# A minibinder against ribosomal protein uS5

The target is small ribosomal subunit protein uS5 from the Patescibacteria group.

Target sequence: MVDLARVTRVMAGGKRMKFRACIVIGDRKGSVGFGIAKGLDVSAAITKATNRAKKKMIKIKQKNETIPFEIRVKFKAAKVMLKPAPRGTGVKAGGAVRIILELSGIQNVVAKILGASNKINNVQATMLALERLTNFHK

Starting binder sequence: PSELMRLALEALIKGLKKMQEEGATVEVLKDPDFGFILNGKLVFAVKAEKDGLSYYVVIVQEVPGFTEEDAEEFIEELYEEIN

A model of the two together, with the target as the first chain:
């Protein structure tokens, strides 16, 4: 963790700046967690988001080394599609979506960013998709 | 970059380097989707690995008065020092 908030306070002449920290953690073995927090102190925002992610870990169940069904999710203007893929495909996705899927440990999947390019909204859309996959087959 | 931006950068670099010394693998992301100014906000990301967990951290910070060039210099220096 870095203490950027002290420096930011000085830069703003005593004014506080807003921060948003968005954290995805994963074990690359099917477990992934998401946390987001706001704060006037970047260190606090990061710590809070990290703790939220660790407490909300989900475990992705795969079928035939891929996700069990095609899913499309919208979060605000962000729209993400995840699609099952045959063995050997690997992770085919762009941007933040690819990073999340790699951290999750899903072996084969194709994803597309269909909507707006906002990074945090795309992260949230991807996590919603993964949560929905988990809730379908307990 | 301003002197205060330099101090912020130095603190961030020192913190990330300390994580590396304690055994974390740390990578600053420098692709076109990160390290830019969008509506007065700096967006950047770091990947880290430690103790069997991988972290993807996206930070959005309001940076009034920063230009695109300021943001590029900030991220380039962070990238050079950490990667």
């Amino acid at each position: 963790m870095v203490d950027l908030a002290r420096v930011t306070r000085v830069m703003a002449g005593g004014k506080r700046m807003k921060f948003r920290a968005c954290i995805v953690i994963g074990d690359r073995k099917g477990s992934v967690g998401f946390g987001i927090a706001k704060g006037l102190d970047v260190s606090a925002a990061i710590t809070k988001a990290t703790n939220r992610a660790k407490k909300k870990m989900i475990k992705i169940k795969q079928k035939n080394e891929t996700i069990p069904f095609e899913i499309r999710v919208k979060f605000k203007a962000a729209k993400v599609m995840l699609k099952p893929a045959p063995r050997g495909t690997g992770v085919k996705a762009g941007g933040a979506v690819r990073i999340i899927l790699e951290l999750s440990g899903i072996q084969n999947v194709v994803a597309k960013i269909l909507g707006a390019s906002n990074k945090i909204n795309n992260v949230q859309a991807t996590m919603l998709a993964l949560e929905r996959l988990t809730n379908f087959h307990k | 970059p301003s002197e205060l931006m330099r101090l912020a950068l130095e603190a961030l670099i020192k913190g990330l380097k300390k994580m590396q010394e304690e055994g974390a693998t740390v990578e600053v992301l420098k692709d076109p989707d990160f390290g830019f100014i969008l509506n007065g906000k700096l967006v950047f990301a770091v990947k880290a690995e430690k103790d069997g967990l991988s972290y993807y951290v996206v930070i959005v910070q309001e940076v009034p008065g920063f230009t695109e060039e300021d943001a590029e210099e900030f991220i380039e220096e962070l990238y050079e020092e950490i990667n």

All structures and effects on binding described here are computed, and none has been tested by experiment.

## The fourth strand and its neighbors

If A8->M, V57->Y and P64->I are applied to the starting binder, our first baseline, binding is predicted to go down. Binder V57, on the fourth strand, lies against target I23, while A8 in the first helix and P64 in a loop have no consistent partner. The mutant cannot be placed reliably on the target. Tyrosine may be too bulky at 57, but any of the three mutations could be responsible.

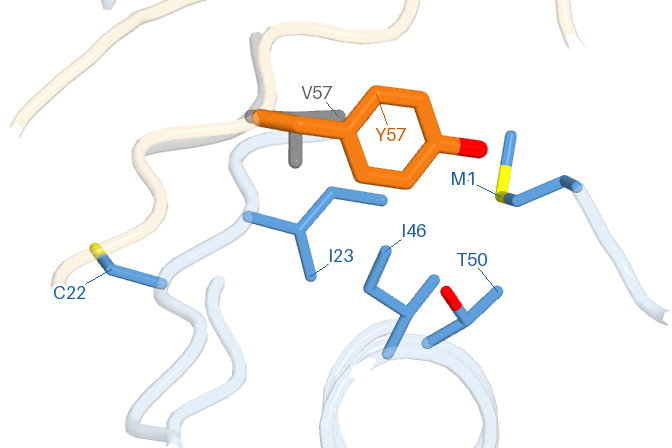
V57->Y near target I23, I46 and T50, with the old side chain gray, the new one orange and target residues blue. The close-ups each come from a single predicted structure, whose polar contacts are dashed; a bond that most other predictions lack is treated as absent in the text.

Given L38->E, the model expects improved binding. The leucine, on the binder's second strand, makes no lasting contact with the target, whereas the glutamate just reaches target N118. Binder A11 also gains a contact with target L4. A carboxylate can accept a hydrogen bond from asparagine, so it plausibly suits this polar spot better than a hydrocarbon does. This design becomes the baseline.

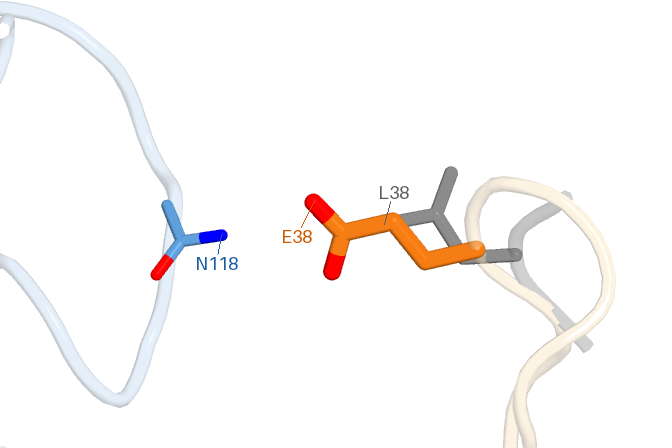
L38->E beside target N118.

With A45->R, K50->I and Q61->P, the design likely binds far less well than the baseline. On the binder's third strand, R45 reaches target I99, which alanine did not, and position 50 stays out of contact. Binder P61 rests on target F19 as glutamine did. A long, charged side chain beside a hydrophobic residue could be costly, but this design cannot separate the three effects. The baseline stands.

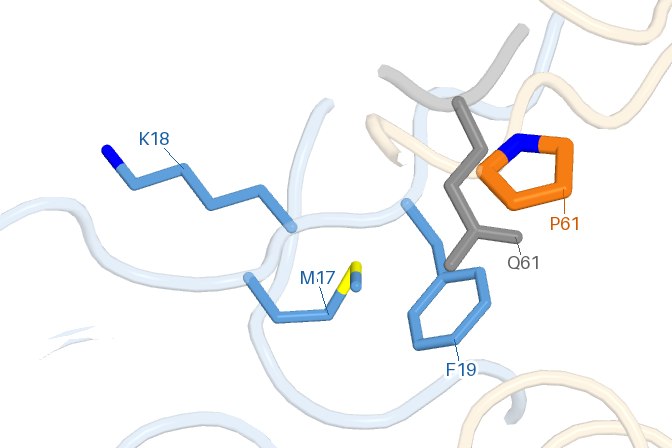
Q61->P beside target M17, K18 and F19.

The combination G52->V, Y56->V and V57->L is likely very detrimental to binding. Binder Y56 covers target V24, A96, I99 and I100. Valine keeps the backbone hydrogen bond to V24, but its side chain meets only I99 and L103. Binder L57 retains target I23 and I46, and loop position 52 remains marginal. Poorer filling of the hydrophobic patch at 56 is a reasonable suspect, and the mutations are dropped.

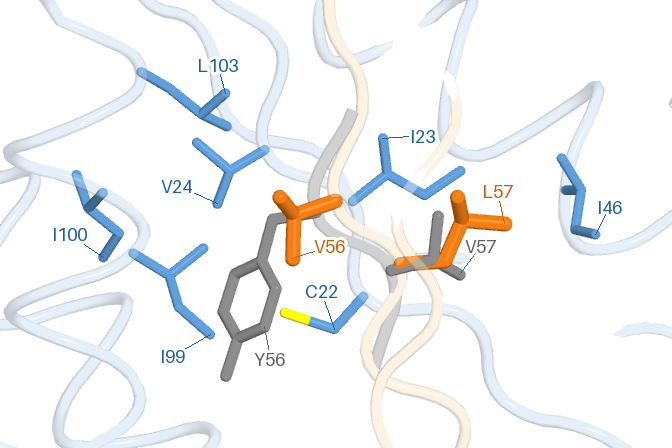
Y56->V and V57->L among target I23, V24, I46, I99, I100 and L103.

If E49->Q and I59->V are applied, predicted binding falls. Binder E49, on the third strand, forms a salt bridge with target R28, which neutral glutamine only grazes. On the fourth strand, shortening I59 removes a light contact with target I46. Both the lost charge pair and the smaller side chain could contribute, and neither mutation is kept.

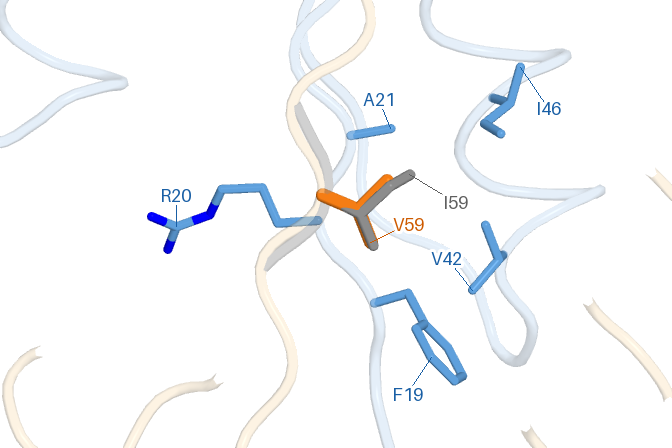
I59->V near target F19, R20, V42 and I46.

Given F36->Y, binding is expected to be essentially unaltered. Either ring, on the binder's second strand, lies against target K119, and the added hydroxyl finds no hydrogen-bond partner on the target. A new contact between binder P64 and target M11 brings no evident benefit, so the baseline keeps F36.

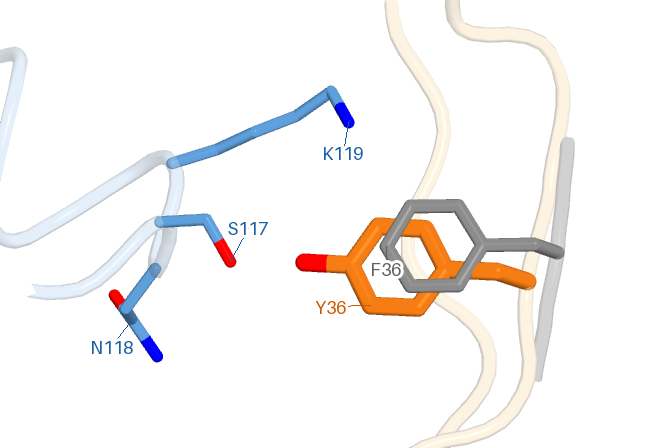
F36->Y beside target S117, N118 and K119.

With L53->F and Y56->D, the design likely ranks far below the baseline as a binder. Binder L53 normally sits against target I25 and D27, and Y56 on the hydrophobic patch around target I99. The mutant has no trustworthy modeled placement, so its contacts cannot be read. Burying aspartate among nonpolar residues is generally expensive, although the larger residue at 53 may share the blame. Both are discarded.

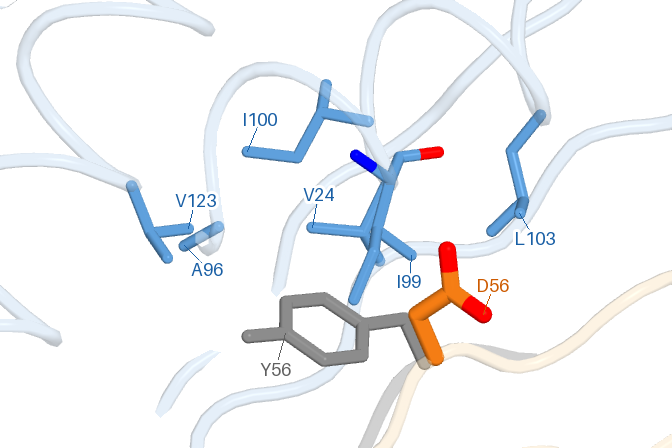
Y56->D, laid onto the earlier design's pose, near target V24, A96, I99 and I100.

## The first helix and the fourth strand

Together, L4->Y and L7->D are likely neutral for binding. In the binder's first helix, L4 only brushes target T8, while tyrosine settles against target V10 and M17. Meanwhile, aspartate at binder position 7 gives up leucine's contact with target V7. A gain may offset a loss, or this end of the helix may simply matter little. The baseline is unchanged.

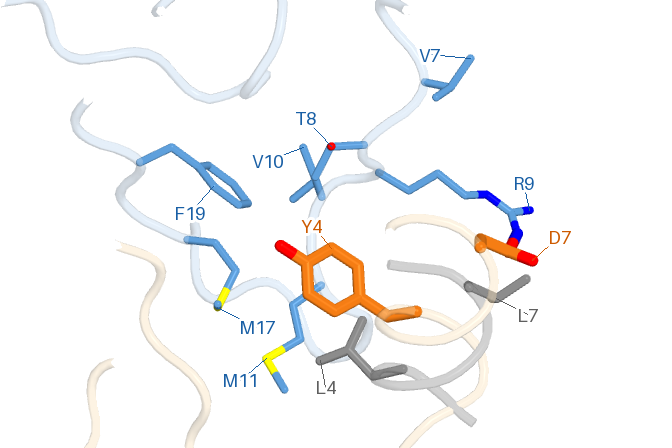
L4->Y and L7->D near target V7, T8, V10 and M17.

If L12->W, L53->N and Y56->R are applied, binding is predicted to drop sharply. All three original residues have nonpolar partners: binder L12 meets target V42, L53 meets target I25, and Y56 meets the patch around target I99. No dependable complex emerges for the mutant, which is set aside. Position 56 may dislike either charge, though it has changed only alongside other mutations.

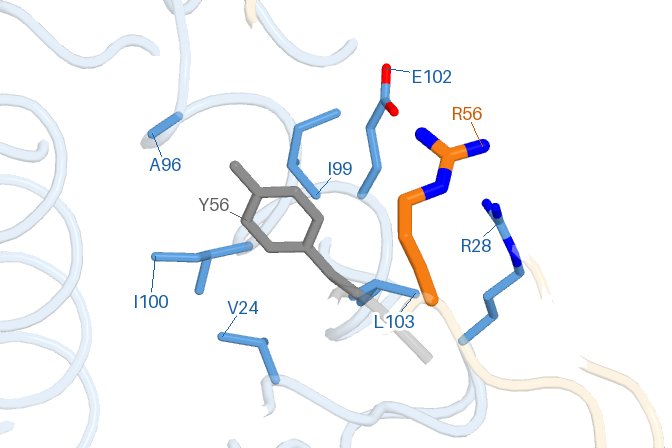
Y56->R among target V24, A96, I99, I100 and L103.

Given V57->I and Q61->P, the model expects greatly improved binding. Binder I57 still lies on target I23, and P61 on target F19. Elsewhere, binder A11 and L12 close onto F19, while binder D33 loses its hold on target K119. Isoleucine favors strands, and proline may stiffen this strand's end, but neither can be credited alone. Q61->P also appeared in an earlier, much poorer design, so a losing combination does not condemn each member. Both mutations enter the baseline.

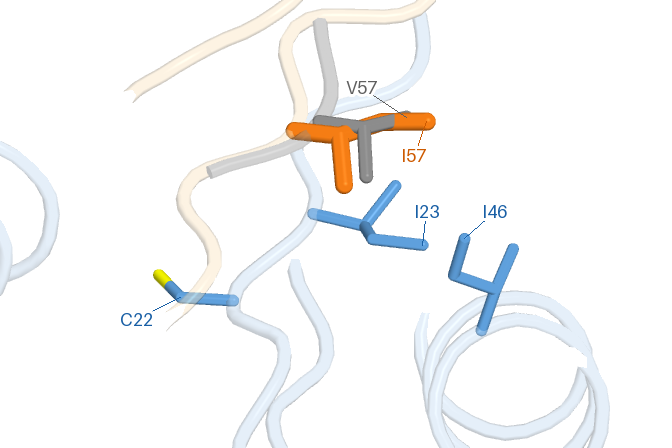
V57->I beside target C22, I23 and I46.

## The second strand and the loop before it

With F36->S, the design likely binds about as well as the baseline. Binder F36 now only skims target K119, and serine forms a hydrogen bond to it instead. However, binder F34 loses its contact with that lysine, and G35 its backbone hydrogen bond. These changes may cancel, and an aromatic ring seems dispensable at 36. The mutation is not carried forward.

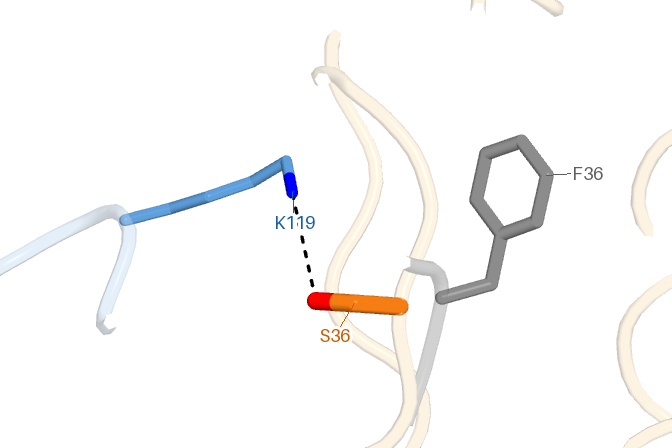
F36->S beside target K119.

The set L12->T, F34->Q and G35->V is likely beneficial for binding. In the binder's loop, F34 lies against target G95, A96 and K119, whereas glutamine hydrogen-bonds to the backbone of G95. Binder V35 loses glycine's backbone hydrogen bond to K119, but D33 regains its own. In the helix, T12 touches target F19 and V42 more lightly than leucine did. Polar contacts may suit the target's loop backbone, though no mutation is isolated here. All three join the baseline.

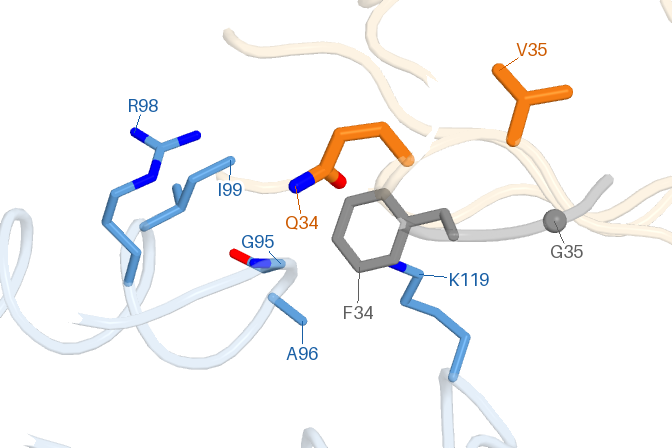
F34->Q and G35->V near target G95, A96, I99 and K119.

## The ends of the fourth strand and the helix face

If V60->E is applied, predicted binding stays flat. Binder position 60 keeps its backbone hydrogen bond with target R20, and glutamate adds a salt bridge to the same arginine. Binder E62, however, switches its salt bridge from R20 to target K38. The arginine has exchanged partners, which may explain why an attractive new contact earns nothing overall. The baseline keeps V60.

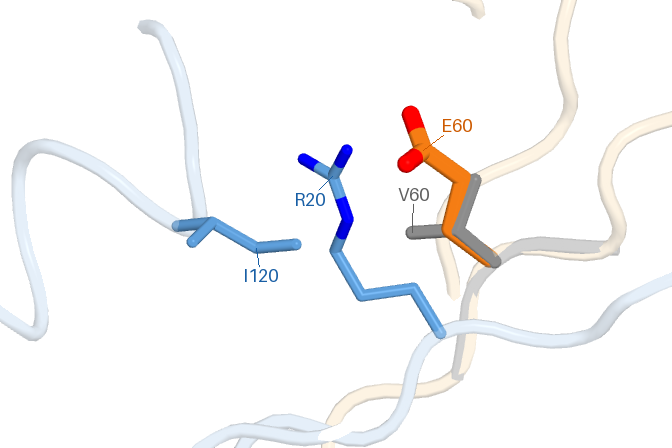
V60->E near target R20 and I120.

Given L16->K, binding is expected to be greatly diminished. Binder L16, in the first helix, only grazes target I46, and lysine has no stable target contact. Farther along the helix, binder A8 loses target M17 and F19. So small a direct contact hardly explains the penalty. The charge may instead disturb how the helix packs within the binder or sits on the target. L16 stays.

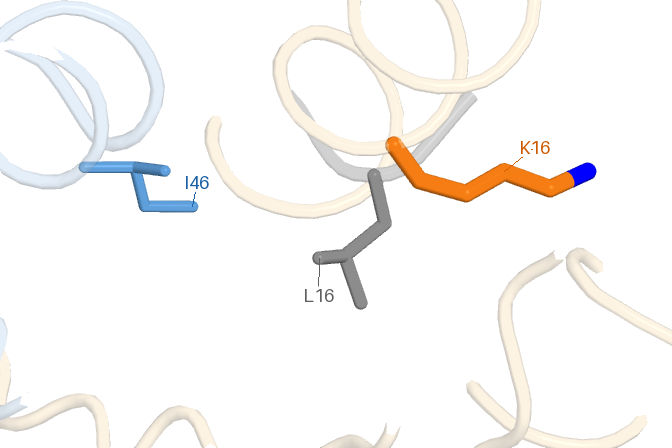
L16->K near target I46.

With G15->M, Q34->D and Y55->V, the design likely falls far below the baseline in binding. Binder M15 presses against target V42, S43 and I46, where glycine made little contact, while helix residues A8, A11 and M19 each lose a target contact. Binder D34 lacks glutamine's hydrogen bond to target G95, and V55 keeps target I25 with a smaller side chain. Methionine may wedge the helix away, but the other mutations could also hurt. None is retained.

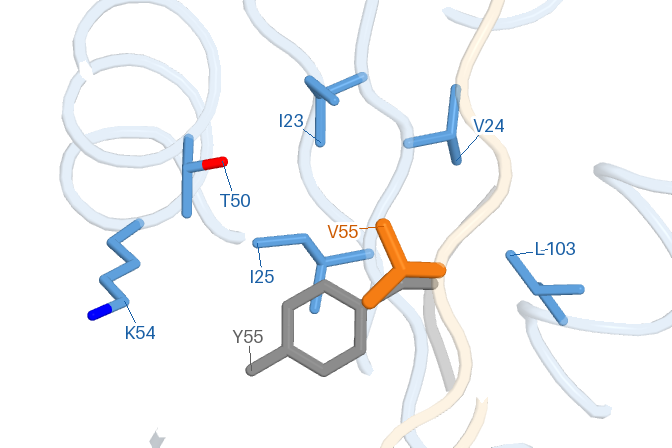
Y55->V near target I23, I25, T50 and K54.

Relative to the baseline, L53->K is likely neutral for binding. Leucine, at the start of the binder's fourth strand, contacts target I25 and D27. Lysine keeps I25, presumably through the hydrocarbon part of its side chain, but forms no salt bridge with D27. Opposite charges that are close do not necessarily pair. The baseline keeps L53.

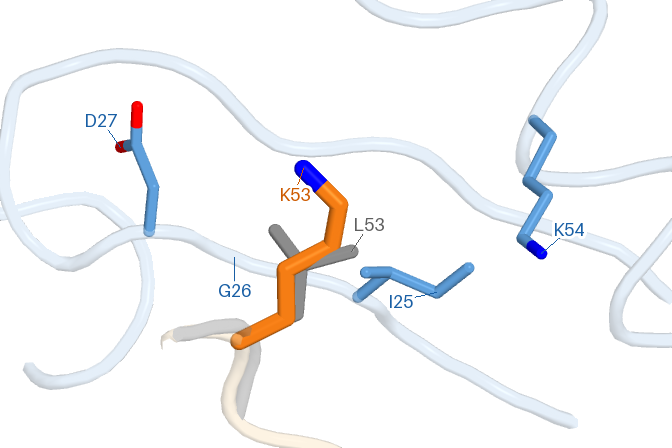
L53->K beside target I25, G26, D27 and K54.

If L4->Y is applied alone, modeled binding holds level. Binder L4 already touches target M17, and tyrosine adds target M11. Other contacts slip, including binder A8 on target F19. As in the earlier design with this mutation, extra contact at the tip of the helix brings no clear advantage, and the leucine remains.

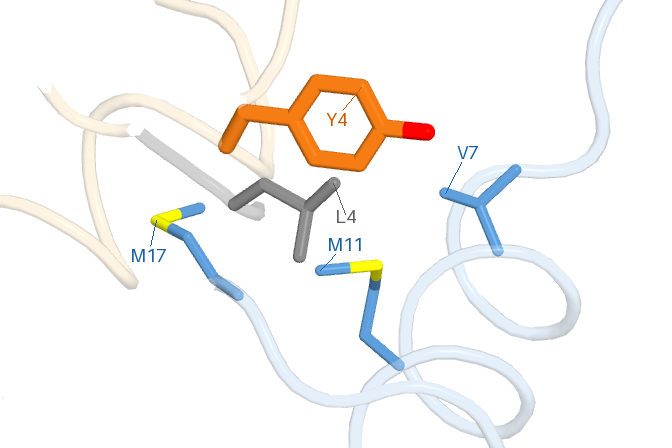
L4->Y near target V7, M11 and M17.

Given L7->W, Q34->Y and L53->M, the model expects diminished binding. Binder W7 trades target M17 for M11 and F19. Binder Y34 keeps the hydrogen bond to target G95 and adds packing there and on I99, while M53 adds target G26 to leucine's contacts. However, binder A8 loses M17 and F19, and binder D33 loses its hydrogen bond to G95. The larger side chains may displace useful neighbors, and the baseline stands.

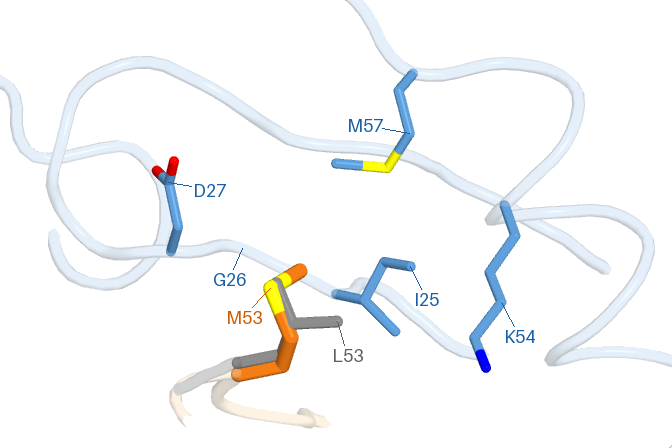
L53->M beside target I25, G26 and D27.

## The whole interface

The best design carries L12->T, F34->Q, G35->V, L38->E, V57->I and Q61->P, and is predicted to bind far better than the start, with a confidently modeled interface.

Final binder sequence: PSELMRLALEATIKGLKKMQEEGATVEVLKDPDQVFIENGKLVFAVKAEKDGLSYYIVIVPEVPGFTEEDAEEFIEELYEEIN

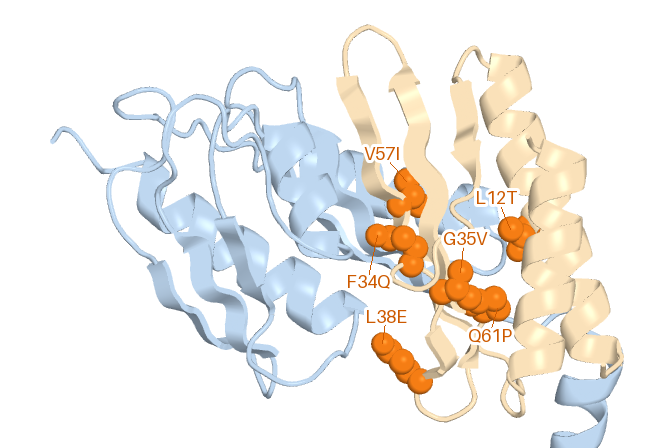
The final complex, with the target pale blue, the binder pale orange and side chains that differ from the start as orange spheres.

The predictions favor a binder that extends the target's sheet, with the backbones of binder S54, Y56, V58, V60 and E62 pairing with target G26, V24, C22, R20 and K18. Along that strand, they favor tyrosine at 56 against target A96, I99 and I100, and isoleucine at 57 against target I23 and I46, together with proline at 61 on target F19.

Around the strand, they favor polar partners: glutamate at 38 for target N118, probably glutamate at 49 for target R28, and a loop whose D33 and Q34 hydrogen-bond to the backbone of target G95. The binder's helix supplies nonpolar contacts, with small A8 and A11 on target F19 and M19 on target I46. Binder positions 4, 36, 53 and 60 tolerate the single mutations tried.

The predictions argue most directly against lysine at binder position 16. Less certainly, because the mutations came in groups, they argue against small or charged residues at 56, arginine at 45, and added bulk at 7 or 15 that may unseat the helix.